# Side-chain chemistry at the interface between an antibody Fv and a Pseudomonas DUF4440 protein

The site on this DUF4440 domain-containing protein from Pseudomonas posed a mixed chemical problem. A binder had to cover an exposed aromatic ring, accommodate several glutamates with an arginine among them, and meet the polar backbone of a strand and its neighboring loops. Every structure and every verdict on binding below was computed rather than measured.

Target sequence: MELEQLLFGLEEELLEGATRSDAVRLSQLLADDFVEFGASGNVWGCKDEVIAGLQEEVFSVRRMSGFAVKVLGEGVALVTYRCHREGVGDSLRSSVWREEKGRWRMVFHQGTPAAVV

Starting Fv: VH: QVQLVQSGAEVKKPGASVKVSCKASGYDFDDSYMHWVRQAPGQRLEWMGWIYPEFSVTKYSQKFQGRVTITRDTSASTAYMELSSLRSEDTAVYYCAGPGPNSASRYILDYWGQGTLVTVSS VL: DIQMTQSPSTLSASVGDRVTITCRASQSINSYLAWYQQKPGKAPKLLIYDASTLQSGVPSRFSGSGSGTEFTLTISSLQPDDFATYYCQQSFSLPLTFGQGTKVEIK

Predicted complex (target, then binder):
């Protein structure tokens, strides 16, 4: 399976409401040292904070466009895309993924508000 | 304008396979989700699966897992749905459908092909 | 899978009537519900998404409401063009699932 296909599938899964409310699955997809800079400017400093925050989120359905993967090194990839959210607007997203014992886990995620195009 | 044009009606025997095509125009085919939905006579619409064409990432309804294959030809802006081991209950109209280019959701089906009737009979 | 149940299955009405169709989800889908109209031999047509947002080009006599598990589609004054079958669809998660349909017939 090509890396682009694999990482697109994992990012797609993370957009699903069922996944975002599933603490066990999130723990499998996020690295133990995960950090997120949210599009609203907030910082989620550890995996447990993100998982807890997602339990209380007002879910919005999302769509990715312009998805790209850049290999930064062995077992390390940068993902970038535009995220479209109904009623919120667009944001630019970046994620860093790391391969750990045959599994890819997200290490970092950042959102940046963007103009709707 | 967005347009989805499907291949013509087919008649098949039980045990055969069918491959329905859906040619898209008027938007970026590679960067848009394409769904397949069927409707047996007098029945509700039934989601079969989707593809994201650029990376050929698919997801299938559990009901059809193992019998359905969704593919694409990006140079032709065309998606394909192949259903194998056909049975009489697979007689239905098969639609391709998807979100519009400006839709914020990948789950809302703004645009639909005209439908392809597949009849399975002895 | 999220089950979608519509009522009634069939509705007889006259031009000018107010028509209400309900759709119930087996679990909360927030406001992620779409309504489609389908005429015989035609593909479905999107009317409403996100429970209450009217699709461009759809007449204002159509409206939607609801959240959580219970939703309604209302046609304020039925027109001849509105005799069709209507389907709800949850747009919350895969697999996408549809209601069984409500056929609106001439009384």
């Amino acid at each position: 399976m090509e890396l682009e296909q694999l990482l697109f599938g994992l990012e797609e899964e993370l957009l699903e409401g069922a996944t975002r409310s599933d603490a066990v699955r999130l723990s499998q997809l996020l690295a133990d040292d995960f950090v997120e800079f949210g599009a609203s400017g907030n910082v989620w400093g550890c995996k447990d904070e993100v998982i807890a925050g997602l339990q209380e989120e007002v879910f919005s359905v999302r769509r990715m466009s312009g998805f790209a993967v850049k290999v930064l090194g062995e077992g390390v990839a940068l993902v970038t895309y535009r995220c479209h959210r109904e009623g919120v607007g667009d944001s630019l997203r970046s994620s860093v993924w790391r391969e750990e014992k045959g599994r890819w886990r997200m290490v970092f995620h950042q959102g940046t508000p963007a103009a709707v195009v | 304008q967005v347009q989805l044009v499907q291949s013509g009606a087919e008649v098949k025997k039980p045990g055969a396979s069918v491959k329905v095509s859906c040619k898209a125009s008027g938007y970026d085919f590679d960067d848009s989700y394409m769904h397949w939905v069927r409707q047996a006579p007098g029945q509700r619409l039934e989601w079969m699966g989707w593809i994201y064409p650029e990376f050929s990432v698919t997801k299938y309804s559990q009901k059809f897992q193992g019998r359905v294959t969704i593919t694409r030809d990006t140079s032709a802006s065309t998606a394909y749905m192949e259903l194998s081991s056909l049975r009489s209950e697979d007689t239905a109209v098969y639609y391709c459908a998807g979100p519009g280019p400006n839709s914020a959701s990948r789950y809302i089906l703004d645009y639909w092909g005209q439908g392809t009737l597949v009849t399975v009979s002895s | 899978d999220i089950q979608m149940t519509q009522s009634p299955s069939t509705l007889s009405a006259s031009v000018g009537d107010r028509v209400t169709i309900t759709c119930r989800a087996s679990q909360s889908i927030n406001s992620y519900l779409a309504w489609y109209q389908q005429k015989p031999g035609k593909a479905p047509k999107l009317l409403i998404y996100d429970a209450s947002t009217l699709q461009s080009g759809v007449p204002s006599r159509f409206s939607g409401s609801g959240s959580g598990t219970e939703f309604t589609l209302t046609i304020s004054s039925l027109q001849p063009d509105d005799f069709a079958t209507y389907y709800c669809q949850q747009s919350f998660s895969l697999p996408l699932t549809f209601g069984q349909g409500t056929k609106v017939e001439i009384k």

Heavy- and light-chain residues carry the prefixes H: and L: and are numbered sequentially along each chain; target residues have no prefix. In the starting model, CDR-H2 lay against the helix bearing Q5, F8 and E12, CDR-H3 reached E12, R63 and E86, and the light chain met F59, S60, V61 and E86. Each mutant was compared with its parent, the best design at that point.

## 1. H:F55L and H:V57Y

The H:F55L and H:V57Y mutant was disfavored by the calculation. In the parent, H:F55 packed against E4, Q5, F8 and F67, while H:V57 touched Q5 and F8. The mutant could not be placed reliably on the target. Trading a broad ring for leucine while enlarging its neighbor may have spoiled the fit around F8.

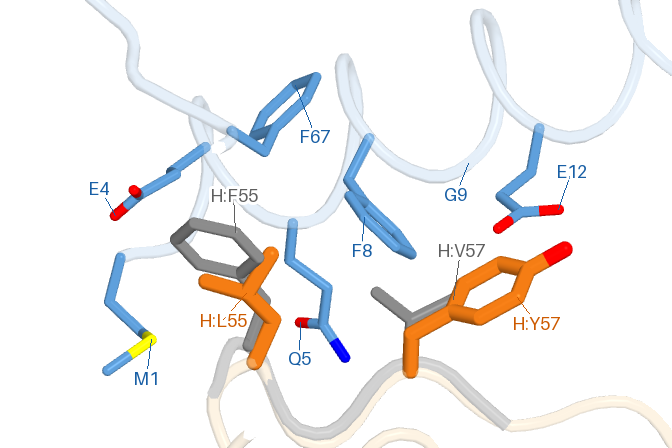
H:F55L and H:V57Y near target Q5, F8 and F67, with old side chains in gray, new ones in orange and target residues in blue. Throughout, dashed lines are the polar contacts of just the one model drawn; a bond that most other predictions lack is treated as absent in the text.

## 2. H:N102S and L:D50L

Combining H:N102S with L:D50L was favored, and this mutant became the parent. L:D50 had held its negative charge close to E86, whereas leucine kept the packing without the like charge. H:N102 had no stable contact, and serine only grazed R63. Relief of repulsion was the likelier explanation, although the mutations were not tested separately.

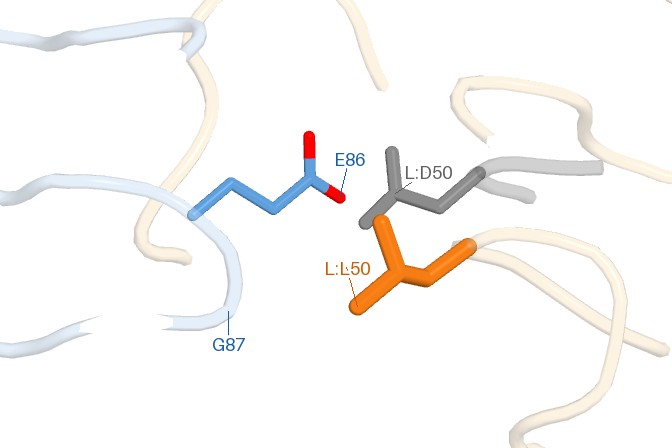
L:D50L beside target E86 and G87.

## 3. H:R106W and H:I108L

H:R106W with H:I108L was strongly disfavored. H:R106 had formed a salt bridge with E12, hydrogen-bonded to the R62 backbone and packed against L15 and R63; H:I108 merely brushed E86. No dependable binding geometry emerged for the mutant. Tryptophan is rigid and uncharged, and probably could not replace a flexible cation linking helix to strand.

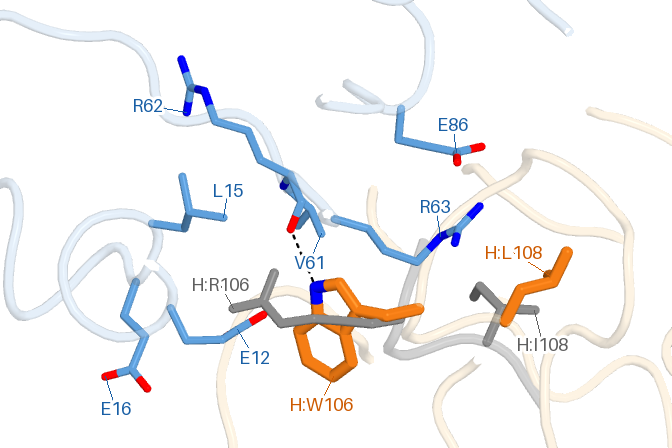
H:R106W and H:I108L with target E12, L15, R62, R63 and E86.

## 4. H:S103W and L:S91F

For H:S103W and L:S91F, the calculation heavily favored the parent. The tryptophan retained the backbone hydrogen bond to R63, and L:F91 packed on V61, which the serine had scarcely reached. However, H:Y107 lost V61, and both H:S105 and L:Y32 lost their packing on E86. The added bulk seemed to displace existing contacts.

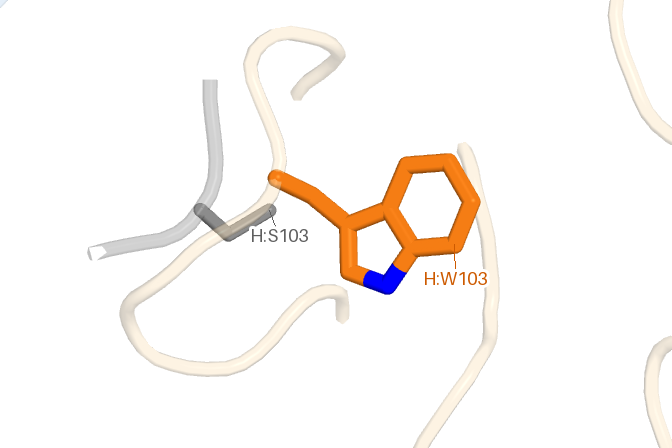
H:S103W, with no target residue near enough to be drawn.

## 5. H:E54K and H:A104G

H:E54K together with H:A104G was favored and carried forward. The glutamate had only skimmed F67, but the lysine hydrogen-bonded to its backbone, as suits an amine meeting a carbonyl. At H:104, packing on E86 gave way to a backbone-to-backbone hydrogen bond with that residue, perhaps because glycine allowed a closer approach. Either change could have contributed.

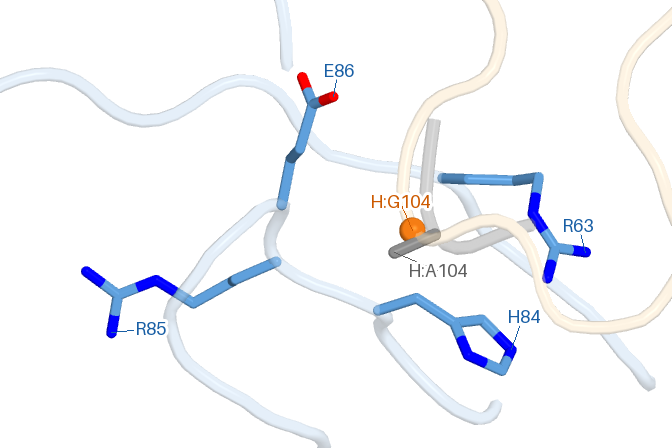
H:A104G near target R63, H84 and E86.

## 6. H:R106Y and L:Y32L

Introducing H:R106Y and L:Y32L gave a strongly disfavored mutant, whose position on the target was uncertain. The pair removed both the charge that met E12 and the light-chain ring that had packed on S60, V61 and E86 and hydrogen-bonded to the V61 backbone. Leucine has no hydroxyl and tyrosine no positive charge, so both losses may have mattered.

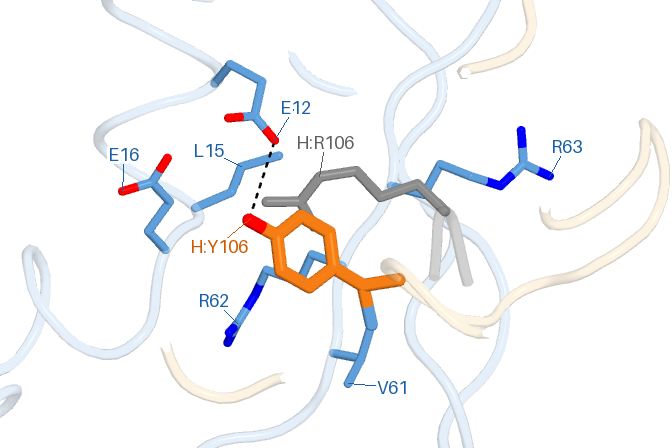
H:R106Y with target E12, L15, R62 and R63.

## 7. H:S56R and H:V57I

The H:S56R and H:V57I pair was disfavored by a wide margin. H:S56 had bonded to Q5 through its backbone, next to the packing of H:V57 on Q5 and F8. The prediction settled on no trustworthy arrangement. Larger side chains might have crowded this approach to the helix, but no contacts were available to confirm it.

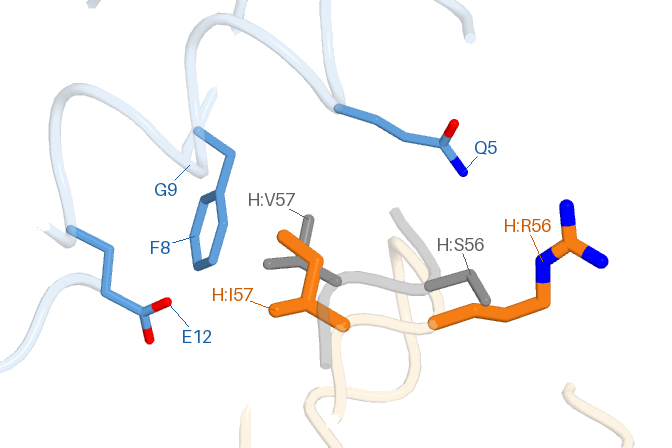
H:S56R and H:V57I facing target Q5, F8, G9 and E12.

## 8. H:K54R and L:Y49F

H:K54R, made with the framework mutation L:Y49F, was disfavored. Arginine kept the charge but lost the hydrogen bond to F67 and found no lasting partner, while either ring at L:49 only grazed E86. H:D31 also lost S65 and G66, and H:Y33 lost F8. New hydrogen bonds from H:G104 to R63 and from H:S105 to E86 apparently did not compensate.

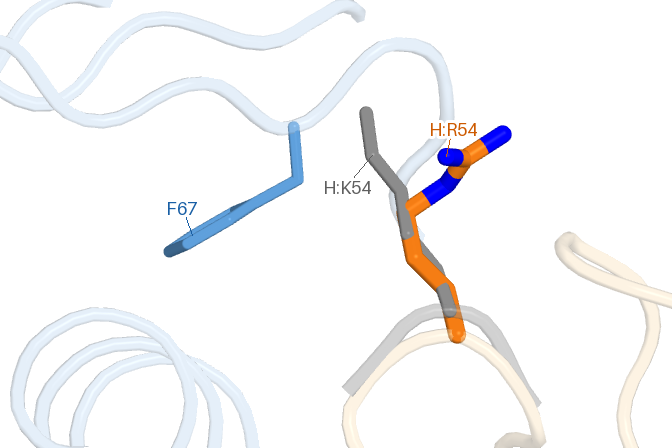
H:K54R beside target F67.

## 9. H:R106F and L:Y49T

With H:R106F and L:Y49T, the design was strongly disfavored. Phenylalanine still packed on R63 but had neither the E12 salt bridge nor the bond to the R62 backbone; threonine lost a marginal contact with E86. H:S105 gained a hydrogen bond to E86, yet the backbone bonds of H:P101 and H:S103 to R63, and of H:G104 to E86, disappeared. This suggested that polar anchoring at H:106 helped position the whole loop.

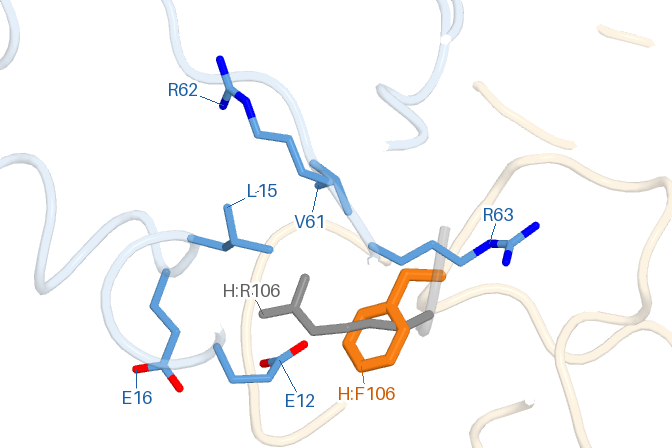
H:R106F near target E12, R62 and R63.

## 10. H:P101Y and L:L50R

The calculation weighed H:P101Y and L:L50R as strongly disfavored. Arginine might have been expected to complement E86, but it packed on E86 and G87 without forming a salt bridge. The tyrosine lost the backbone bond that proline had made to R63, as did H:S103, and H:Y33 and H:F55 lost packing on F8 and Q5, respectively. H:S105 gained a bond to E86. Removing the proline may have loosened CDR-H3.

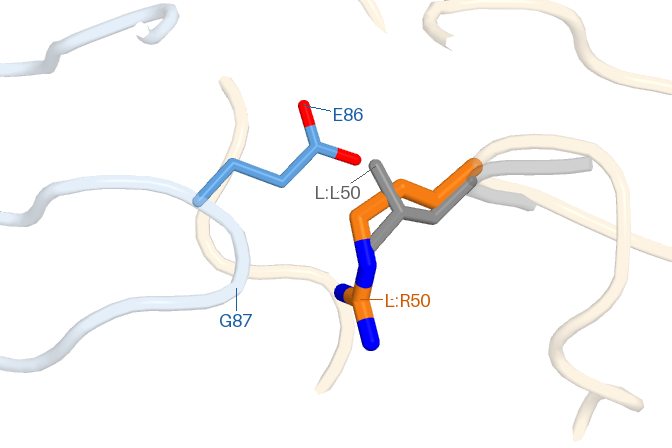
L:L50R next to target E86 and G87.

## 11. H:V57T and H:K59P

H:V57T plus H:K59P was also strongly disfavored, and no credible complex was obtained. Threonine put a hydroxyl where valine had packed on Q5 and F8. Proline removed the charge that paired with E16 and may have distorted the local backbone. Their separate effects could not be resolved.

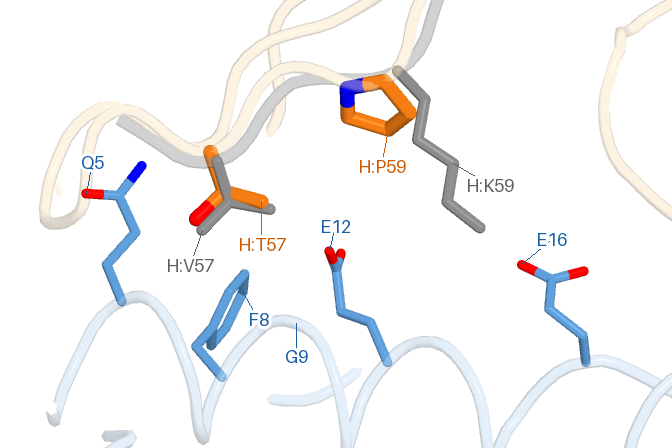
H:V57T and H:K59P with target Q5, F8, E12 and E16.

## 12. H:S105K and H:R106K

The adjacent mutations H:S105K and H:R106K were favored, giving a new parent. H:K106 preserved the E12 salt bridge, the bond to the R62 backbone and the packing on R63. It gave up L15 but added packing on V61 and a bond from its own backbone to E86. H:105 exchanged packing on E86 for a backbone bond to R63.

Elsewhere, H:D31 gained a backbone bond to R63 and L:N30 bonded to the F59 backbone, while the H:Y33–F8, H:K54–F67 and H:P101–R63 contacts were lost. Unlike the aromatic replacements, lysine kept a flexible cation at H:106, which plausibly let the loop resettle while still anchored.

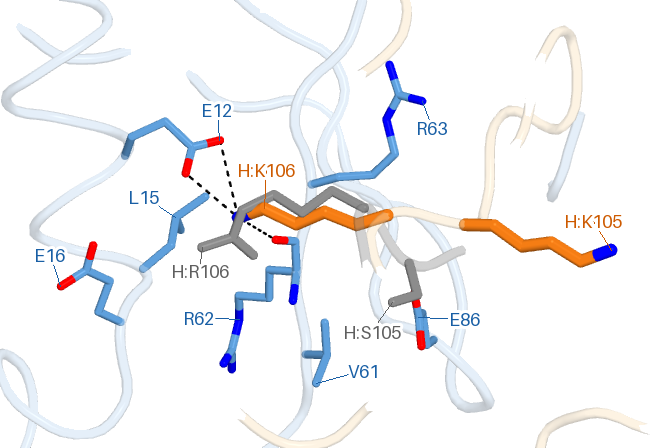
H:S105K and H:R106K among target E12, V61, R62, R63 and E86.

## 13. H:Y33F and H:V57I

Pairing H:Y33F with H:V57I was disfavored by the calculation. Without its hydroxyl, H:33 kept R63 but lost both its hydrogen bond and its packing with E12. Isoleucine packed on F8 as valine had, although H:S56 lost its bond to Q5 and H:S102 gained one to R63. The missing hydroxyl was a likely cause, but isoleucine may also have shifted CDR-H2.

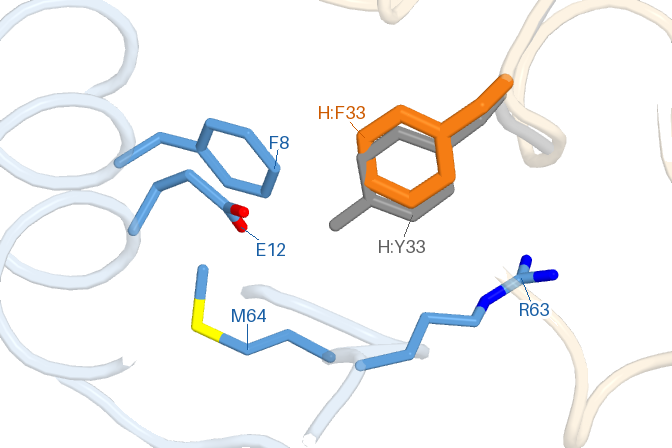
H:Y33F near target F8, E12 and R63.

## 14. H:D31L and H:Y33R

H:D31L and H:Y33R were, in combination, strongly disfavored. H:R33 formed a salt bridge with E12 but no longer packed on R63, and H:L31 made no consistent contact. H:K106 and H:Y107 acquired bonds to E16, whereas H:K59 lost E16, H:K105 lost R63 and H:F55 lost its packing on Q5. The new charge pairs appeared to come at the cost of the wider fit.

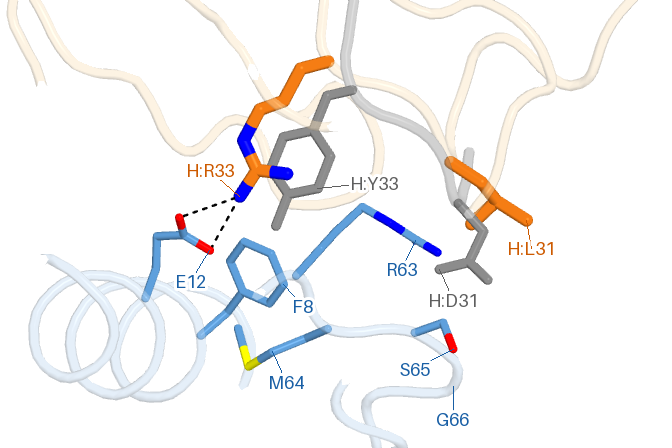
H:D31L and H:Y33R with target E12, R63, S65 and G66.

## The resulting design and the preferences of the site

The best design was mutant 12, which carried H:E54K, H:N102S, H:A104G, H:S105K, H:R106K and L:D50L. The calculation strongly favored it over the start and modelled its interface with confidence.

Final Fv: VH: QVQLVQSGAEVKKPGASVKVSCKASGYDFDDSYMHWVRQAPGQRLEWMGWIYPKFSVTKYSQKFQGRVTITRDTSASTAYMELSSLRSEDTAVYYCAGPGPSSGKKYILDYWGQGTLVTVSS VL: DIQMTQSPSTLSASVGDRVTITCRASQSINSYLAWYQQKPGKAPKLLIYLASTLQSGVPSRFSGSGSGTEFTLTISSLQPDDFATYYCQQSFSLPLTFGQGTKVEIK

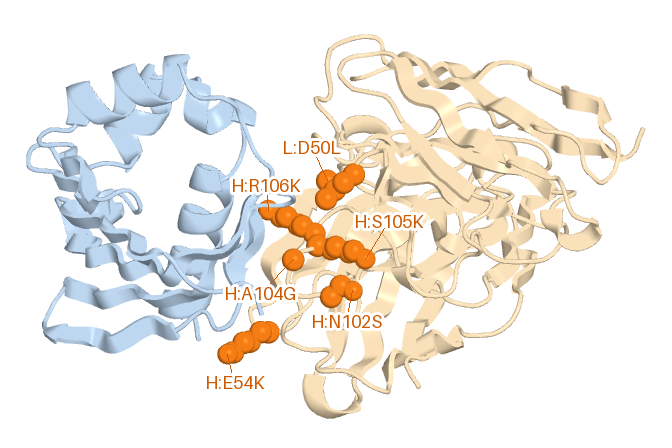
The whole final complex, with the target in pale blue, the binder in pale orange and side chains that differ from the start as orange spheres.

Because mutations came in pairs, preferences at single positions remained inferences. Along the helix, the predictions favored a flexible cation at H:106 and a tyrosine at H:33, both meeting E12, with H:W50 packed alongside and H:K59 paired with E16. F8 was covered by aromatic H:Y52 and H:F55 and the compact H:V57. Across the rest of the site, favored designs bonded to R63 through the CDR-H3 backbone, kept L:Y32, H:Y107 and L:F92 against F59 to V61, and placed an uncharged residue at L:50 near E86.

The predictions argued against aromatic residues at H:106, added bulk at H:103 and L:91, replacing H:P101 or H:Y33, remodelling H:55 to H:59, and an acid facing E86. Added positive charge was favored only in designs that kept the E12 anchors and the hydrogen bonding to R63 in place.